# A nanobody against NADH-quinone reductase from Colwelliaceae

Target sequence, possibly a single domain of the enzyme: MDLTIKSFEGNIYLITENGAIVTGKDNNPLRFDSISEIKEYYRGNMPDRVSLEQHTPYDEMCGLQSSTEPLTLRLQW

Starting nanobody (VHH): QVQLVESGGGLVQAGGSLRLSCTASGRTDSIKTTAWFRQAPGKERDRVSAIRAYWDDTWYHDSVKGRFTISRDNAKNTVYLQMNSLKPEDTAVYYCAAARMFIAKNADDYNYWGQGTQVTVSS

Here is the predicted structure of the unmutated complex.
Amino acid sequence: MDLTIKSFEGNIYLITENGAIVTGKDNNPLRFDSISEIKEYYRGNMPDRVSLEQHTPYDEMCGLQSSTEPLTLRLQW
Amino acid sequence: QVQLVESGGGLVQAGGSLRLSCTASGRTDSIKTTAWFRQAPGKERDRVSAIRAYWDDTWYHDSVKGRFTISRDNAKNTVYLQMNSLKPEDTAVYYCAAARMFIAKNADDYNYWGQGTQVTVSS
Repeated sequence: MDLTIKSFEGNIYLITENGAIVTGKDNNPLRFDSISEIKEYYRGNMPDRVSLEQHTPYDEMCGLQSSTEPLTLRLQW
Repeated sequence: QVQLVESGGGLVQAGGSLRLSCTASGRTDSIKTTAWFRQAPGKERDRVSAIRAYWDDTWYHDSVKGRFTISRDNAKNTVYLQMNSLKPEDTAVYYCAAARMFIAKNADDYNYWGQGTQVTVSS
């Protein structure tokens, strides 16, 4: 499984599994406070690949992808 | 790995109730989603209900909403399906399945399967 962590200003993190957003009961994306918190949820089954996308304030405001691609980094977990 | 053992299937009259149990053993901390699937003769295997680890949020197929309830007892590593107001259309083999992902909608998303238990609802 490919895990993507989307980082937003204000210590807001969202996750996707194979490109699909992980949501809660209200169908809103689950918010996480840190990468360490996310890693703990996968302790028993580490993803095959982990990527970090860093989003700009424009991405946060409108929820749309900006004309500038987010910075993406491969993480070693 | 993970082993799943189902129990509680059987024959019941329409309008009756039945409770299925699915007990997990092995590396149960790898399980993110547990679901019940059912397969009637000549039909595809369909997801009936699901429950996720940590948040305990649930999902129900429209055909069972209000009649079926999924729940989990973490102390026993057991997931239950309470089936009320059973109809002949609920007749199927019921399978417990577990996924290593939180997003697990189709049968192919599930890594571990029980052997299945027959539920038969007579008129």

Residues are numbered sequentially along each chain, without an antibody numbering scheme. All structures and effects here come from computed models, and none has been measured.

The site on the target is mostly loop, with E17 on a strand and Y41 and Y42 on a helix. In the starting model, the binder's CDR1 lies along target residues Y41 and G44. CDR2 reaches T23, K25 and the hydrophobic group of L30, F32 and Y41. CDR3 hydrogen-bonds through its backbone to E17 and N45, and its side chains touch M1, E17, A20 through V22, Y42 and N45.

Every substitution is made in the binder, and each mutant is built on and compared with the running best, initially the starting design.

## 1. R52L+F102R

Predicted affinity after R52L+F102R is sharply reduced. In the running best, R52 in CDR2 hydrogen-bonds to the backbone of target T23, while F102 in CDR3 rests against target E17 and Y42. The mutant has no reliable docked position. Leucine's side chain cannot make that hydrogen bond, and arginine puts a charge where an aromatic ring sat, so either could be responsible.

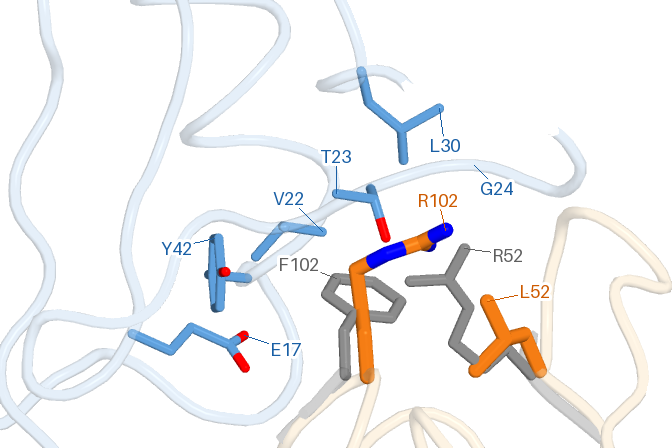
R52L+F102R overlaid on the earlier pose near target E17, T23 and Y42, with old side chains gray, new ones orange and target residues blue. In every panel, a dashed line is a polar contact in that particular model; the text counts only contacts that most of the models share.

## 2. S30G+D56S

The computed effect of S30G+D56S is unfavorable for binding. Position 30 in CDR1 only grazes target G44 and N45, before and after, and position 56 in CDR2 makes no consistent contact. Elsewhere, binder K32 gains contact with target Y42, but R100 loses its backbone hydrogen bond to target N45. The cost may be indirect, perhaps through glycine making CDR1 more flexible.

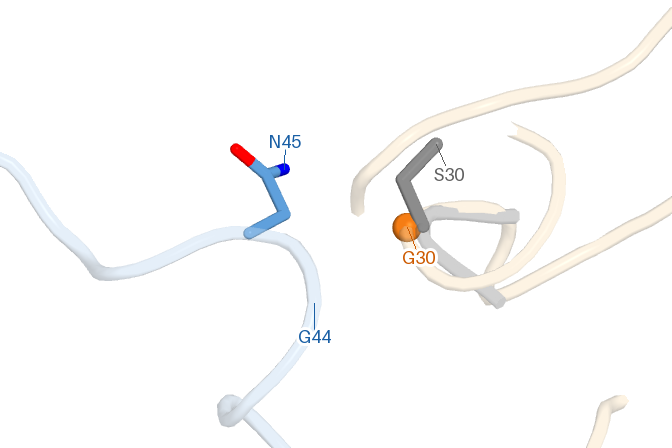
S30G beside target G44 and N45.

## 3. R27Y+I103W

With R27Y+I103W present, the binder's hold is expected to loosen greatly. R27 in CDR1 had hydrogen-bonded to the backbone of target G44. I103 in CDR3 had lain against target A20, I21 and V22, with its backbone bonded to E17. The model now fails to settle on a complex. Tryptophan may be too bulky there, although losing the arginine could also matter.

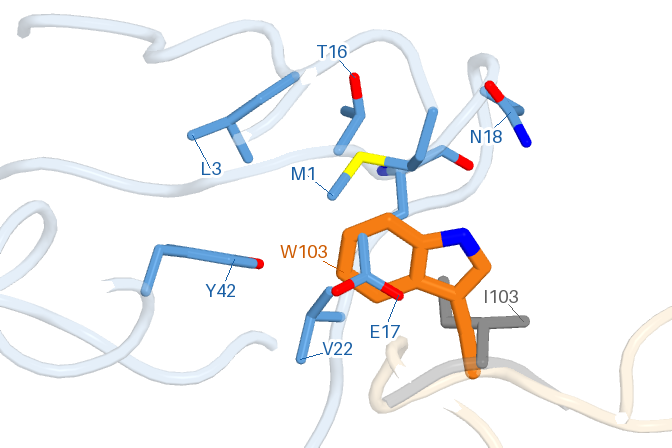
I103W overlaid on the earlier pose, among target residues including E17, N18 and V22.

## 4. R52L+I103K

With R52L+I103K in place, the modelled target is engaged far less well than by the running best. No dependable pose remains. The side-chain bond from position 52 to target T23 is again impossible, and a long, charged lysine replaces the isoleucine facing nonpolar A20, I21 and V22. Both are plausible liabilities.

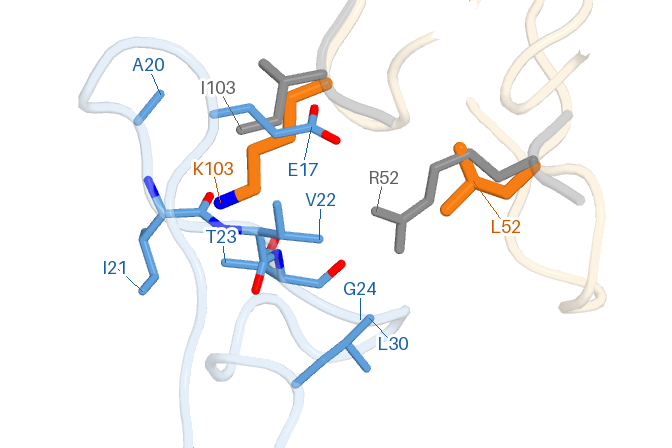
R52L+I103K overlaid on the earlier pose, with target E17 and A20 through G24.

## 5. R100Q+F102H

The R100Q+F102H mutant, as modelled, looks a much weaker binder. Its placement on the target is uncertain. R100 in CDR3 had leaned on target N45 and bonded to it through the backbone, which glutamine could in principle still do. Histidine keeps a ring at 102, but a smaller, more polar one that may suit target Y42 poorly. The two effects cannot be separated.

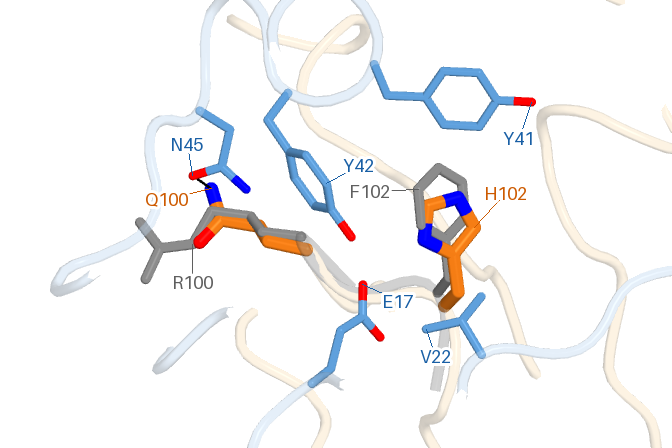
R100Q+F102H with target E17, V22, Y41, Y42 and N45.

## 6. Y54E+I103A

When Y54E+I103A is applied, predicted binding goes up greatly. Glutamate at 54 in CDR2 still lies against target Y41, as tyrosine did. Alanine at 103 keeps the backbone hydrogen bond to target E17 and the contacts with A20 and V22, giving up I21 but now nestling against E17 as well. Neighboring F102 also reaches target V22.

My reading is that the smaller side chain lets CDR3 seat more closely, though Y54E may share the credit. Both substitutions are carried forward in the new running best.

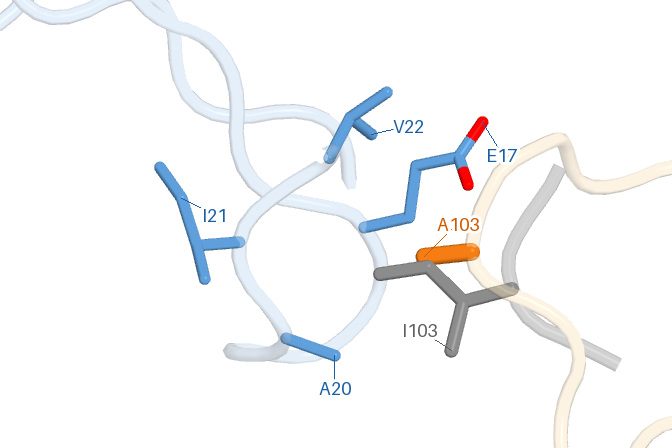
I103A against target E17, A20, I21 and V22.

## 7. R27P+A103M

Computed affinity after R27P+A103M drops steeply. Proline gives up the hydrogen bond from position 27 to target G44. Methionine keeps the backbone bond to target E17, but of alanine's packing partners it retains only V22.

The losses spread: binder M101 leaves target M1, F102 leaves V22, and W55 loses a hydrogen bond that it makes to Y41 in the running best. This would fit a larger residue at 103 lifting CDR3, with proline possibly disturbing CDR1 too.

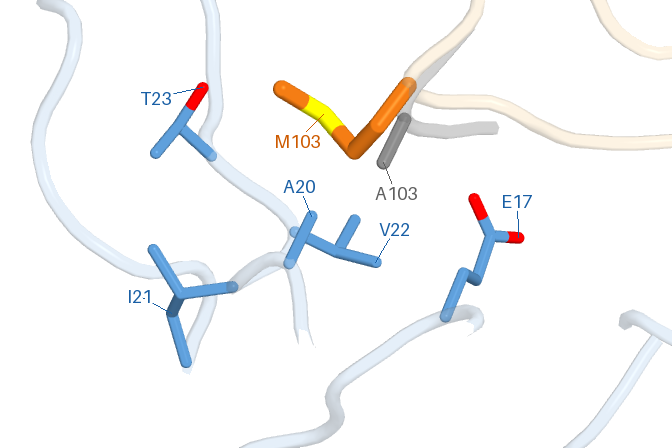
A103M with target E17 and A20 through T23.

## 8. A53G+M101F

A53G+M101F is predicted to be strongly unfavorable for binding. A53 in CDR2 had no regular partner on the target, whereas M101 in CDR3 fitted against target M1 and E17. The mutant cannot be placed with confidence. A rigid ring may not fit where flexible methionine does, or glycine may unsettle CDR2.

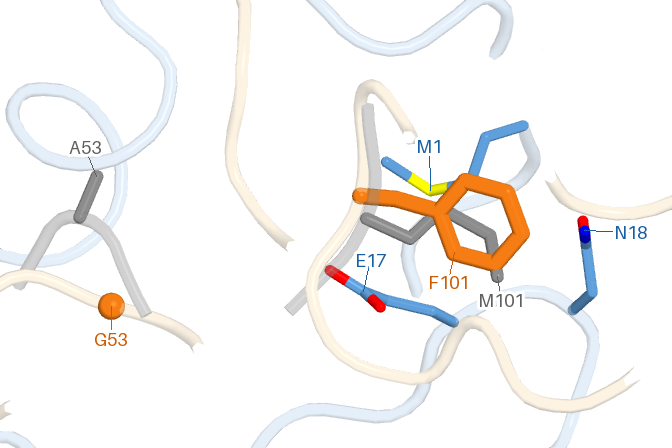
A53G+M101F, with target M1, E17 and N18 drawn.

## 9. R100Q+A103F

Given R100Q+A103F, the modelled grip slackens a great deal. R100 had rested on target N45 and A103 against E17, A20 and V22, but no trustworthy pose survives. Phenylalanine extends the pattern of large residues faring poorly at 103. R100Q has also appeared in a heavy loss before, however, so it remains a suspect.

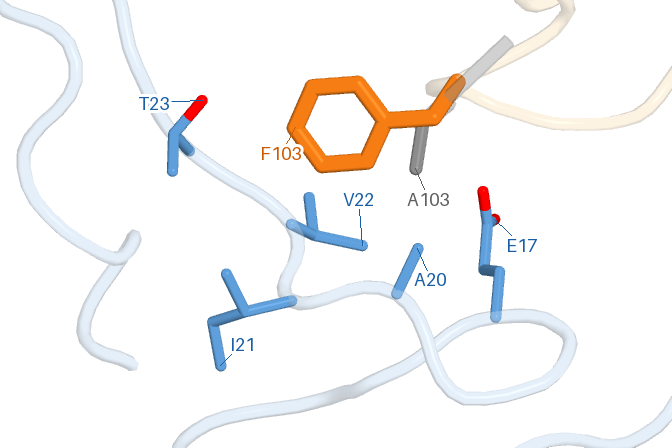
A103F beside target E17, A20, I21, V22 and T23.

## 10. R52Y+R100I

With R52Y+R100I, the target is predicted to be engaged about as well as by the running best. Tyrosine preserves the hydrogen bond to the backbone of target T23, while isoleucine only brushes N45. In CDR1, D29 gains contact with target G44 and S30 loses contact with N45.

Neither arginine appears indispensable, and position 52 may need a donor with enough reach more than a positive charge. The running best is unchanged.

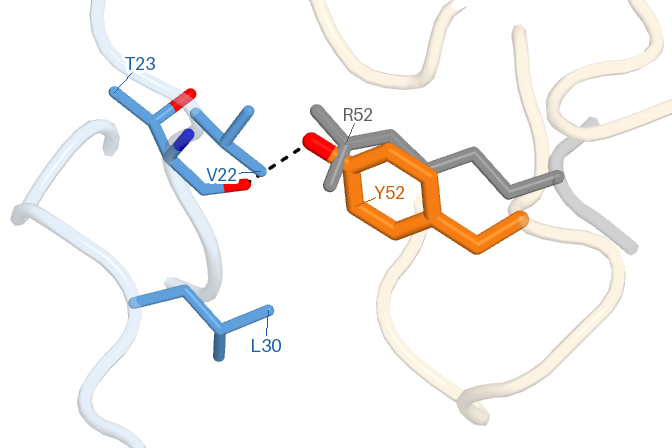
R52Y near target V22, T23 and L30.

## 11. W55Y+M101Y

Modelled with the target, W55Y+M101Y appears to be a far weaker binder. It finds no convincing pose. W55 in CDR2 had covered target L30, F32 and Y41 and hydrogen-bonded to Y41, and tyrosine probably fills that hydrophobic patch less fully. An aromatic replacement for M101, beside target M1 and E17, also accompanies a large loss once again.

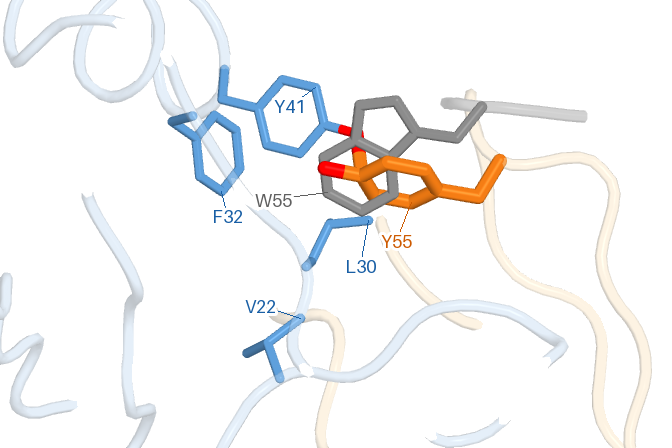
W55Y among target V22, L30, F32 and Y41.

## 12. K32R+D56I

If K32R+D56I is introduced, predicted binding goes down. Arginine at 32 in CDR1 keeps lysine's hydrogen bond to the backbone of target Y41 and adds one to R43. Isoleucine at 56 loses only a glancing contact with target K25.

These contacts do not explain the decline. Both mutants that replace D56 fare worse, so the aspartate might help shape CDR2 or complement nearby K25.

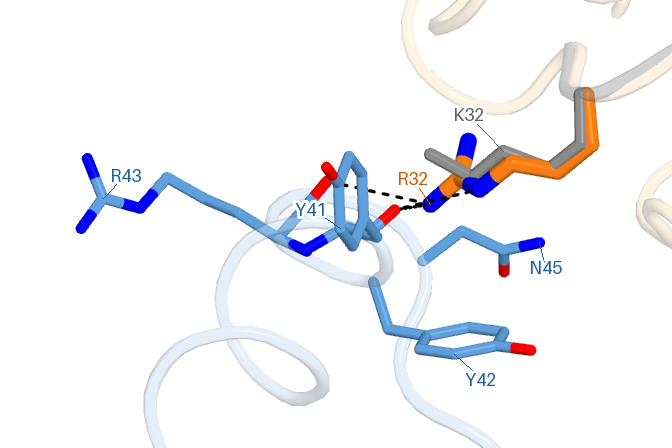
K32R with target Y41, Y42, R43 and N45.

## 13. D29N+E54F

Predicted affinity after D29N+E54F is improved. In CDR1, D29 only skimmed target R43 and G44, whereas N29 settles against G44. Phenylalanine at 54 contacts target Y41 just as glutamate did, but offers that ring a nonpolar, aromatic partner.

Better packing at either position could account for the gain, as could shedding negative charge at the interface. Both substitutions join the running best.

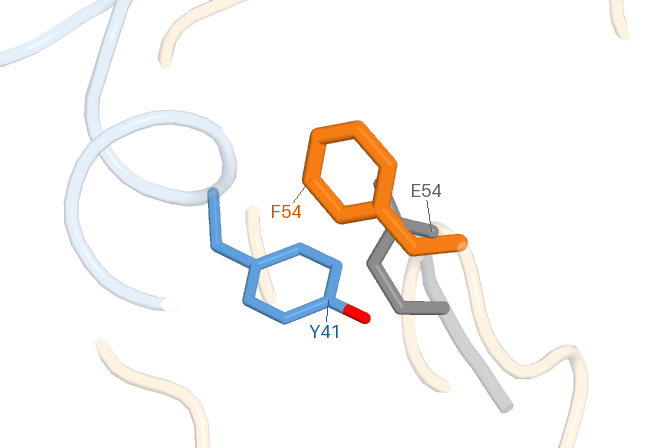
E54F against target Y41.

## 14. R52S+K105R

In the model, R52S+K105R is unfavorable for binding. Serine loses the hydrogen bond to target T23, presumably because it is too short. At 105 in CDR3, lysine barely reached target T23 and N27, while arginine bonds to the backbone of I21. Binder D57 also gains contact with target G24.

Against this, binder K32 loses its bond to target Y41, W55 leaves V22, and A103 no longer packs against E17. The new contacts apparently do not make up for the established ones.

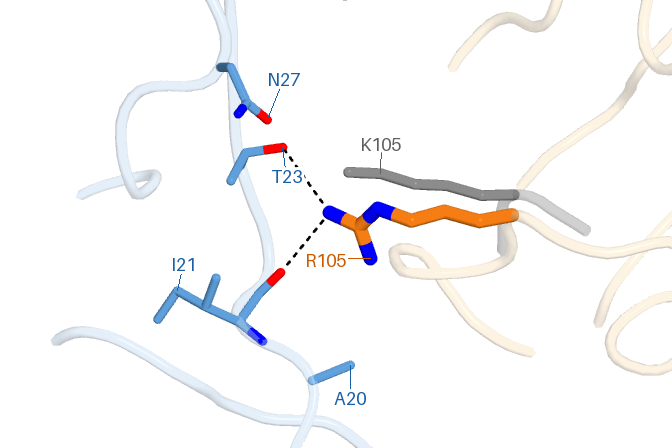
K105R near target A20, I21, T23 and N27.

## 15. R100S+A103M

With R100S+A103M present, the hold on the target is predicted to weaken severely. No well-defined complex emerges. R100 has only a marginal contact with target N45 in the running best, whereas A103 is tucked against E17, A20 and V22. I therefore suspect the methionine, which now features in a large loss with a different partner, although it is never tested alone.

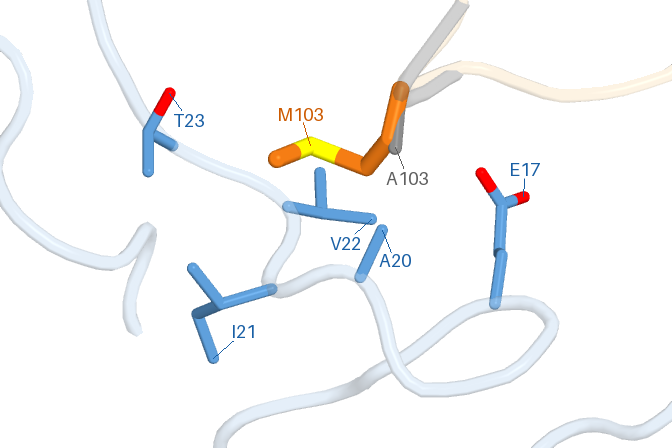
A103M overlaid on the earlier pose, with target E17 and A20 through T23.

## 16. N29S+K105T

With N29S+K105T in place, computed engagement roughly matches that of the running best. Serine touches target G44 more lightly than asparagine did, and threonine drops lysine's faint contacts with T23 and N27. Both positions seem peripheral, which hints that E54F mattered more in mutant 13. Neither substitution is kept.

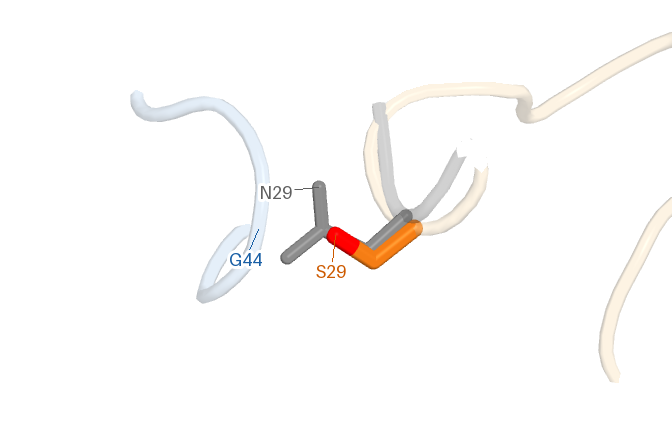
N29S beside target G44.

## The final design

The best design overall is mutant 13, which differs from the start by D29N+Y54F+I103A. It has a confidently modelled interface and is predicted to bind far better than the starting nanobody.

Final sequence: QVQLVESGGGLVQAGGSLRLSCTASGRTNSIKTTAWFRQAPGKERDRVSAIRAFWDDTWYHDSVKGRFTISRDNAKNTVYLQMNSLKPEDTAVYYCAAARMFAAKNADDYNYWGQGTQVTVSS

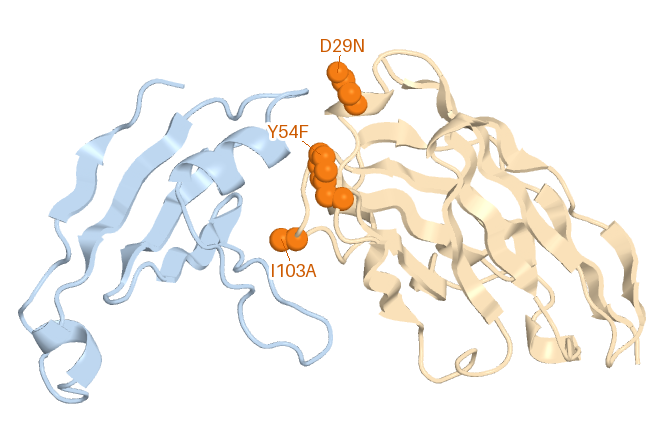
The whole final complex, with the target pale blue, the binder pale orange and side chains that differ from the start as orange spheres.

## What this target wants

Because the substitutions came in pairs, preferences at single positions are inferences. In CDR3, the predictions favor a close approach that lets the backbone at 102 and 103 hydrogen-bond to target E17. That means flexible methionine at 101 against target M1 and E17, phenylalanine at 102 against V22, Y41 and Y42, and a small residue, alanine, at 103.

In CDR2, they favor tryptophan at 55 over target V22, L30, F32 and Y41, with phenylalanine at 54 alongside Y41. Position 52 appears to need a long hydrogen-bond donor, arginine or tyrosine, for the backbone of T23. In CDR1, the favored design keeps R27 and K32 bonded to the target backbone at G44 and Y41. Positions 29, 100 and 105 tolerate at least some change.

The predictions argue against large side chains at 103, aromatics at 101, polar or charged replacements at 102, and leucine or serine at 52. They also favor leaving R27, W55 and D56 alone, and they show that an extra hydrogen bond is no guarantee of a better design.